Mutating a minibinder against a Streptomyces restriction endonuclease

A lone phenylalanine, set in a loop beside a helical surface rich in arginine and leucine, marked the binding site on this Streptomyces restriction endonuclease. The binder was a 79-residue minibinder.

Target sequence: MTRIPQQIIREAIMAKWAEEIGPEAARVKALSDLQAGAVPPWQQKEISLTSYLVRKRLRDELPEPEKEGGRLYVLGFQGLRAVVKVGSTAAPERQFEKYETQARNLGYALVDGWVSAPVGTRSEAYRLEAMVLTNLHLFLNGHIDGGRIFEWFHGHDFEQIRQLVENPTELLHLTLERALARRSSRLTHLGAAAAAPLGTAIR

Starting binder sequence: MLEKIKELSKEYSKENVEELLKYAEEMLKNPKKYSKEELEDVLNILNSILLNGVDDDMELNKKLKKVSKEFYFAIESGR

Predicted starting complex, target first:
Amino acid sequence: MTRIPQQIIREAIMAKWAEEIGPEAARVKALSDLQAGAVPPWQQKEISLTSYLVRKRLRDELPEPEKEGGRLYVLGFQGLRAVVKVGSTAAPERQFEKYETQARNLGYALVDGWVSAPVGTRSEAYRLEAMVLTNLHLFLNGHIDGGRIFEWFHGHDFEQIRQLVENPTELLHLTLERALARRSSRLTHLGAAAAAPLGTAIR
Amino acid sequence: MLEKIKELSKEYSKENVEELLKYAEEMLKNPKKYSKEELEDVLNILNSILLNGVDDDMELNKKLKKVSKEFYFAIESGR
């Protein structure tokens, strides 16, 4: 289980202030702001209302709500930067409340979200999440700072990530096609087994 | 190492995947020893295992996620 990474928050604070007061002063201010931890009460109320409305929609629109099982999800947060979390859960309401609470304490509102129908057991959803996360990074050509932020994306659009997560087999196909295209001019025979049609290799 | 992984990936069983993961983890001790293409070939095999499934085994799936993530980092860093 991952938490909103303080590294992402610290980096966003540092980037904002570095433009205004220089990089050294920004580093000191980012550490000071993070240590303070507090969000003003008026900002917390606005964050809470926004996040409540999103959680209410996710609960009211939960696909196949009577079915048990693991589900994929995508959550969009907005604070100093837009951040997207991708994950899996068998208890979406409890899981989203936990992330909203963590985000709110750091000045981030839950502003968007999506959750799948059950995709299998909790373990099967975790397995599919693992494939999705790896291939999101491969397809979006993203750089990841540190291992703790692997499930968190900044600098990418919520809807783009949601569409890719909603279509995991298609995401894998896109990633494989990109890899094959990079190799086709040089090493076609060495790629044949690894490049077997997705349906045959994946079954 | 890669040849062993390819051989084990011809038939997905819990035993084969567990053994495959041992070879994959050994590669990760010094990923600079391998080309990007070799690391990508392993990651493709891991993705196929993750998509097709082997067993409803949370501990195995956690290990698959961890190793897949580490291969991604190795490829991304060029190291």

All structures and outcomes here came from structure prediction, and real binding may differ. The binder initially met the target through its third helix, its fourth helix and the loop between them. Each mutant was made from, and compared with, the best design so far.

1. E37D with N44F was predicted to boost binding, and both mutations were carried forward. In the binder's third helix, Asn44 had packed only on target Leu176, whereas Phe44 also reached Leu172, Thr175 and Ala179, a largely nonpolar patch suited to a ring. Asp37 kept the salt bridge to target Arg186 and added one to Arg183. This mutant alone could not divide the credit.

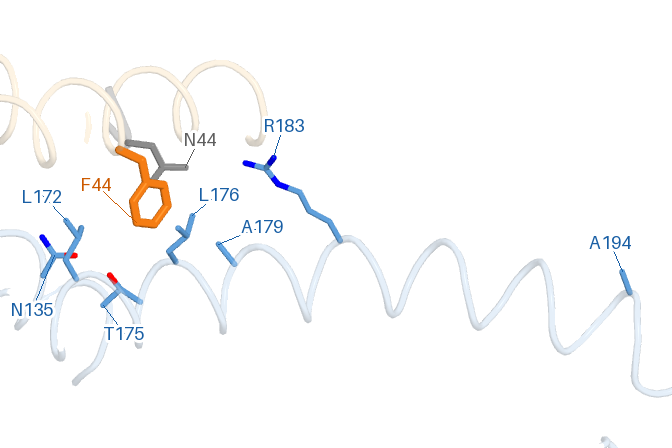
N44F near target Leu172, Thr175, Leu176 and Ala179, with the old side chain gray, the new one orange and target residues blue. Throughout, dashed lines are the polar contacts of just the one model drawn; the text follows the consensus of the predictions, so the two can differ.

2. The K62E and F73L mutant was expected to be a much weaker binder. In the fourth helix, Lys62 had rested on target Tyr126 and Phe73 on target Phe150. The mutant could not be placed reliably on the target, so its contacts were unknown, and either mutation could have been responsible.

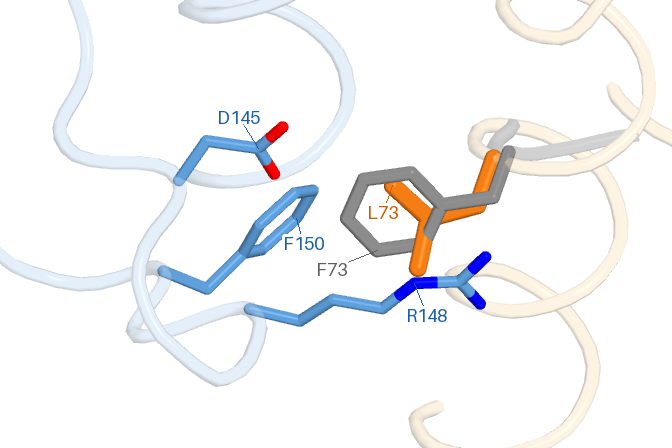
F73L, laid onto the earlier design's pose, near target Asp145, Arg148 and Phe150.

3. F44V was predicted to diminish binding. Valine retained target Leu176 but lost Leu172, Thr175 and Ala179. Being hydrophobic was apparently not enough, since the side chain was too short to span the patch.

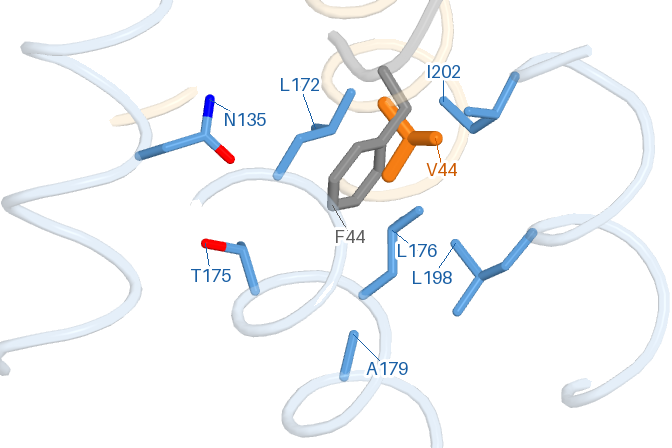
F44V near target Leu172, Thr175, Leu176 and Ala179.

4. Combining D37E and L50P was predicted to diminish binding sharply. Glu37 gave up the salt bridge to target Arg183. In the third helix, Pro50 kept a backbone hydrogen bond to target Arg127 but lost leucine's packing on Arg127, Ala130 and Met131. Binder Asp56 also came close to the like charge of target Glu124. Proline tends to distort helices, making it the likelier cause, though it was not tested alone.

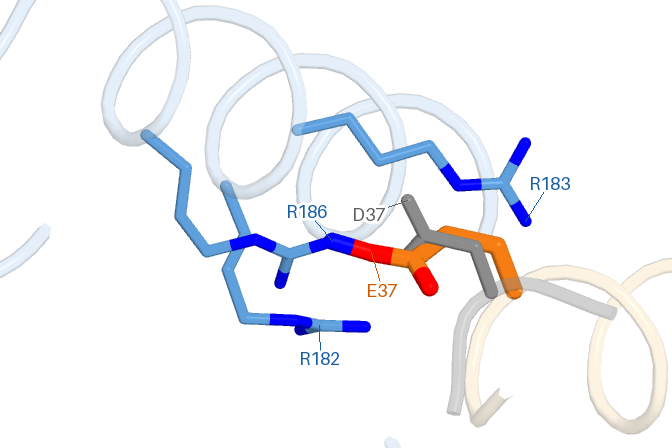
D37E near target Arg182, Arg183 and Arg186.

5. With K65S and F73D, the design was expected to be a far weaker binder. Lys65, in the fourth helix, had lain across target Tyr126 and Ala130 while forming salt bridges with Glu129 and Glu151. Serine lacks that reach and charge, and aspartate is a poor substitute for a ring against target Phe150. These explanations remained inferences, as no dependable arrangement of the complex emerged.

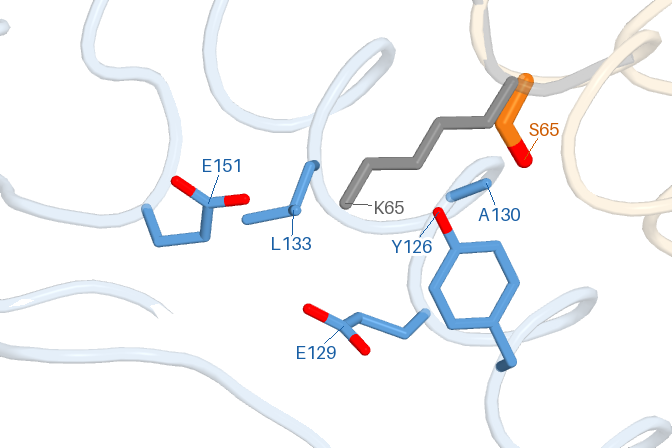
K65S, laid onto the earlier design's pose, near target Tyr126, Glu129, Ala130 and Glu151.

6. F44N, which restored the starting residue, was expected to give a weaker binder. Asn44 packed only on target Leu176, and binder Leu51 lost target Thr169. Because Asp37 remained, this showed that the phenylalanine itself contributed to the predicted binding of the first mutant.

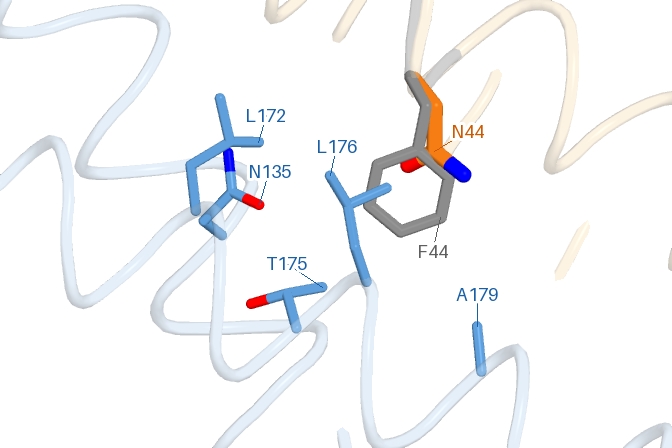
F44N near target Leu172, Thr175, Leu176 and Ala179.

7. Together, K65H and S68K were predicted to diminish binding greatly. His65 still packed on target Tyr126 and Ala130 and added Phe150, but the salt bridges to Glu129 and Glu151 disappeared. Nearby, Ser68 had only grazed target Thr134; Lys68 packed on it and hydrogen-bonded to the Met131 backbone. Binder Leu51 meanwhile lost target Met131, Thr169 and Leu172. The lost charge pairing, or crowding by the new lysine, may have outweighed the added contacts.

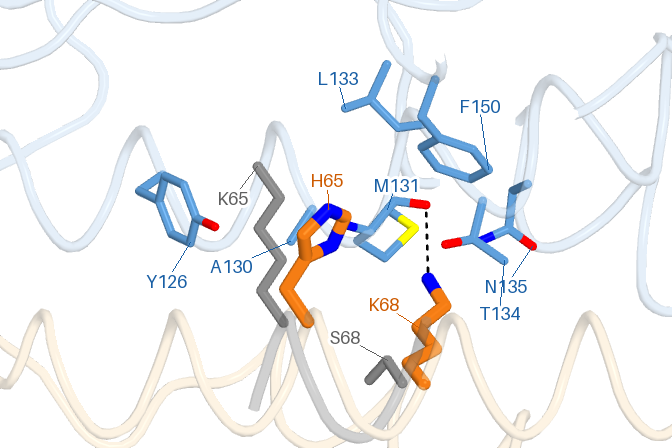
K65H and S68K near target Tyr126, Ala130, Met131, Thr134 and Phe150.

8. The mutant carrying D56L and N61E was expected to be a much weaker binder. Asp56, in the connecting loop, had hydrogen-bonded to target Thr121 and Ser123, which leucine's side chain cannot do. In the fourth helix, Glu61 gained a salt bridge to target Arg127 but lost asparagine's hydrogen bond to the Ser123 backbone. Binder Met58 also lost its bond to Ser123. Disrupting this polar network probably cost more than the salt bridge returned.

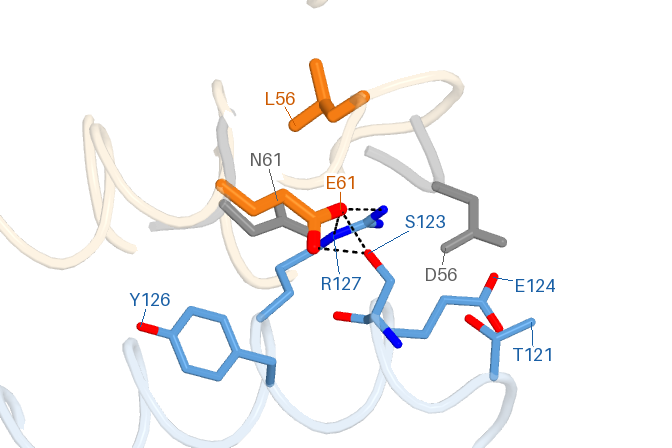
D56L and N61E near target Thr121, Ser123, Glu124 and Arg127.

9. E40S with F44W left predicted binding about the same, and neither was kept. In the third helix, Ser40 lost glutamate's salt bridges to target Arg182 and Arg183. Trp44 covered target Leu172, Thr175 and Leu176, exchanging Ala179 for Leu187 and Leu190. The patch seemed to accept another large ring, although a gain from one mutation could have hidden a loss from the other.

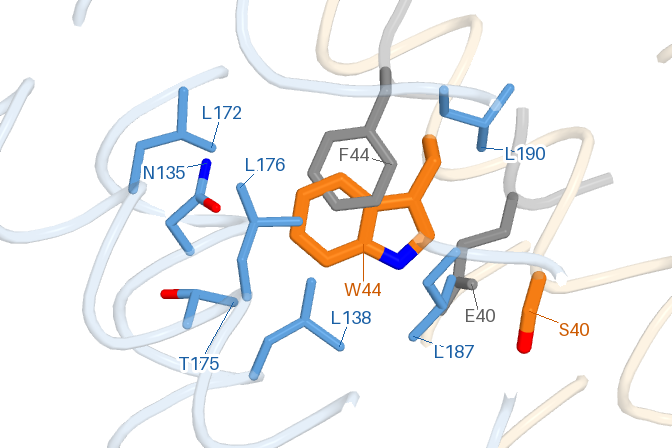
F44W and E40S near target Leu172, Thr175, Leu176, Leu187 and Leu190.

10. F44I was predicted to diminish binding. Like valine and asparagine, isoleucine packed only on target Leu176, and a new salt bridge from binder Asp37 to target Arg182 did not compensate. The position appeared to need the breadth of a large hydrophobic ring.

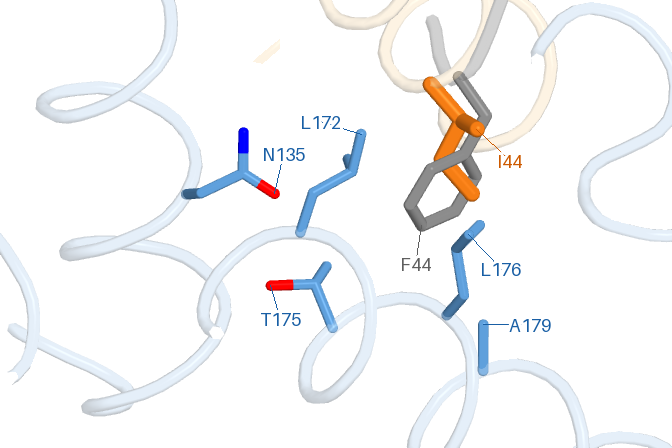
F44I near target Leu172, Thr175, Leu176 and Ala179.

11. N47S was expected to make a stronger binder, and it joined the best design so far. In the third helix, Asn47 had packed on target Met131 and Leu172, while Ser47 instead hydrogen-bonded to Asn135. Binder Leu51 traded target Met131 for Pro168, and binder Tyr72 gained a hydrogen bond to the target's Gly142 backbone. Asparagine had also bonded to Asn135 in some earlier designs, so serine's advantage may have been its smaller size, allowing the helices to settle differently.

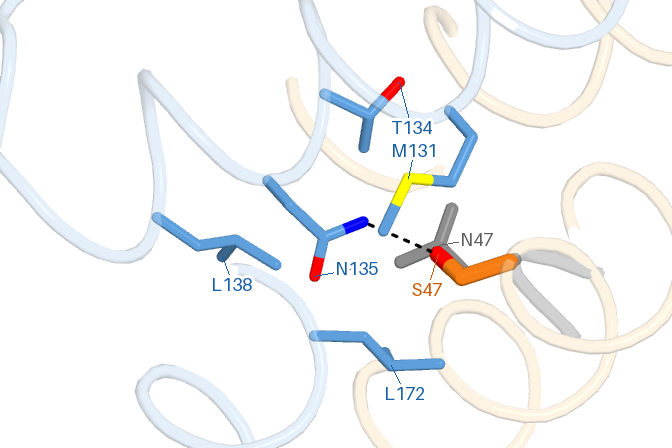
N47S near target Met131, Asn135 and Leu172.

12. Pairing L43K with N61E was predicted to diminish binding severely. Leu43, in the third helix, had packed on target Thr134 and Leu138, an uninviting place for a charge, and Asn61 had hydrogen-bonded to target Ser123. The prediction settled on no trustworthy complex. Both mutants containing Glu61 fared badly, but each carried another mutation.

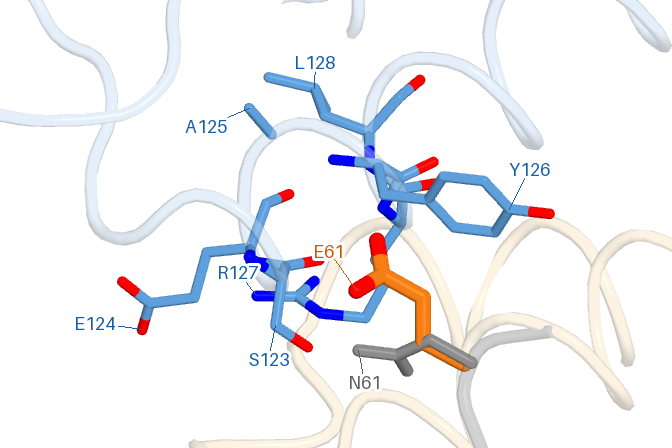
N61E, laid onto the earlier design's pose, near target Ser123, Glu124 and Arg127.

13. D41L and L50I together made no clear difference to predicted binding and were dropped. In the third helix, Leu41 replaced a salt bridge to target Arg183 with packing on Leu198. Ile50 still packed on target Arg127 and Met131 and exchanged Ala130 for Leu128, but lost the backbone hydrogen bond to Arg127. Gains and losses may have balanced.

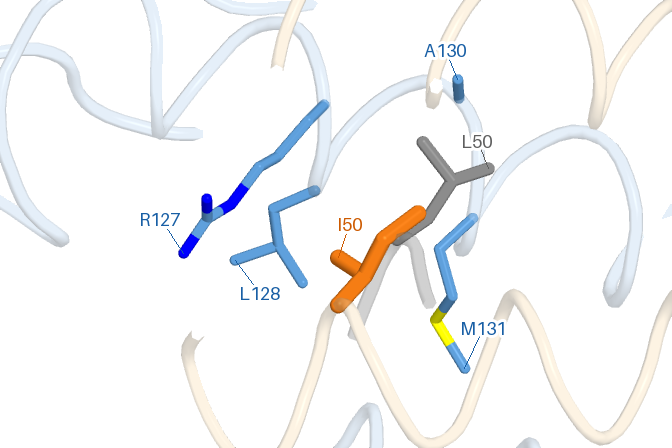
L50I near target Arg127, Leu128, Ala130 and Met131.

14. The E40Q and D56M mutant was expected to bind about as well as the best design so far, and was not retained. Gln40 lost the salt bridges to target Arg182 and Arg183, and Met56 lost the hydrogen bond and packing with target Thr121. Both new residues merely brushed the target, suggesting that those interactions were dispensable here. This also cast more suspicion on N61E in the eighth mutant.

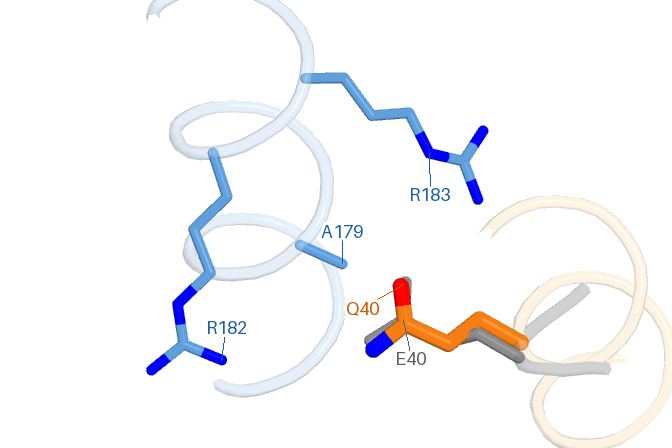
E40Q near target Ala179, Arg182 and Arg183.

15. K36V with L50M was predicted to boost binding, and both mutations were carried forward. Neither lysine nor valine at position 36, in the third helix, made lasting contact with the target. Met50 reproduced leucine's packing on target Arg127, Ala130 and Met131 and its backbone hydrogen bond to Arg127, while binder Asp55 gained a backbone hydrogen bond to the same arginine. Flexible methionine may have fitted better, but the contacts explained little and neither mutation was tested alone.

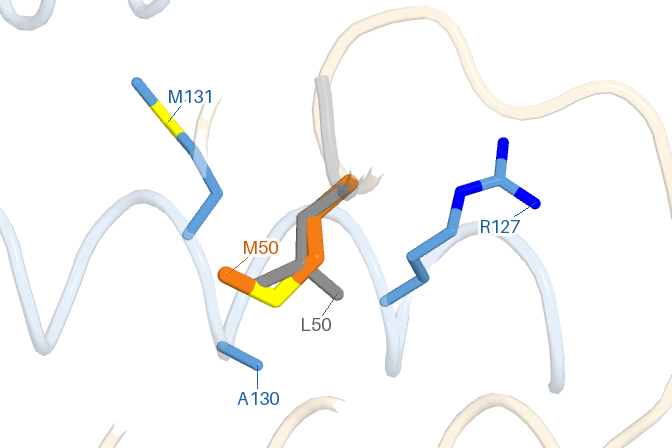
L50M near target Arg127, Ala130 and Met131.

16. F44H combined with S47N was expected to yield a far weaker binder. Histidine, a smaller and more polar ring, held target Leu176 but lost Thr175 and Ala179. Asn47 kept the hydrogen bond to target Asn135 and packed on Met131 and Leu172 again, while binder Leu51 lost target Pro168 and Thr169. Both mutations undid changes favored earlier, so both probably contributed.

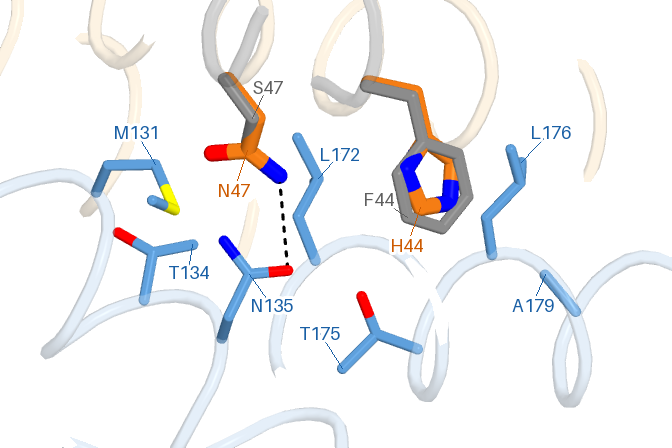
F44H and S47N near target Met131, Asn135, Leu172, Thr175, Leu176 and Ala179.

The best design overall was the fifteenth mutant, carrying K36V, E37D, N44F, N47S and L50M. It had a confidently modelled interface and was expected to be a far stronger binder than the starting design.

Final binder sequence: MLEKIKELSKEYSKENVEELLKYAEEMLKNPKKYSVDELEDVLFILSSIMLNGVDDDMELNKKLKKVSKEFYFAIESGR

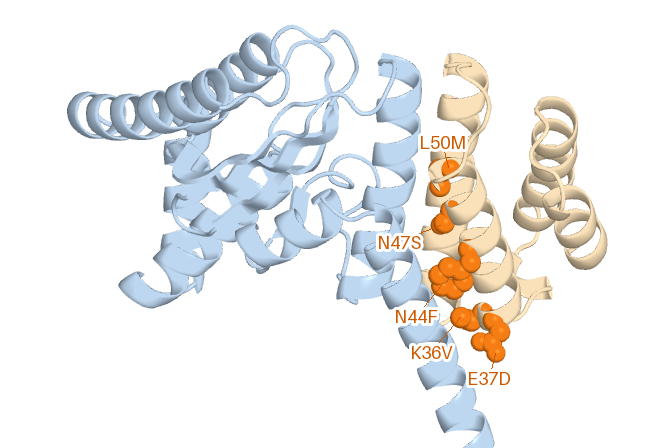
The final complex, with the target pale blue, the binder pale orange and side chains that differ from the start as orange spheres.

Against this target, the predictions most clearly favored a large hydrophobic ring at binder position 44, over target Thr175, Leu176 and Ala179, and a small polar serine at 47, facing Asn135. Position 50 suited methionine, leucine or isoleucine against target Arg127 and Met131. Acidic residues at 37, 40 and 41 faced the target's arginine cluster, although 40 and 41 seemed replaceable.

On the less certain evidence of paired mutations, the predictions also favored keeping binder Leu43 on target Leu138, Asn61 bonded to Ser123, Lys62 on Tyr126, Lys65 paired with Glu129 and Glu151, and Phe73 against the loop bearing Phe150. They disfavored smaller or polar side chains at 44 and, more tentatively, proline at 50, glutamate at 61, lysine at 43 or 68, and loss of the positive charge at 65.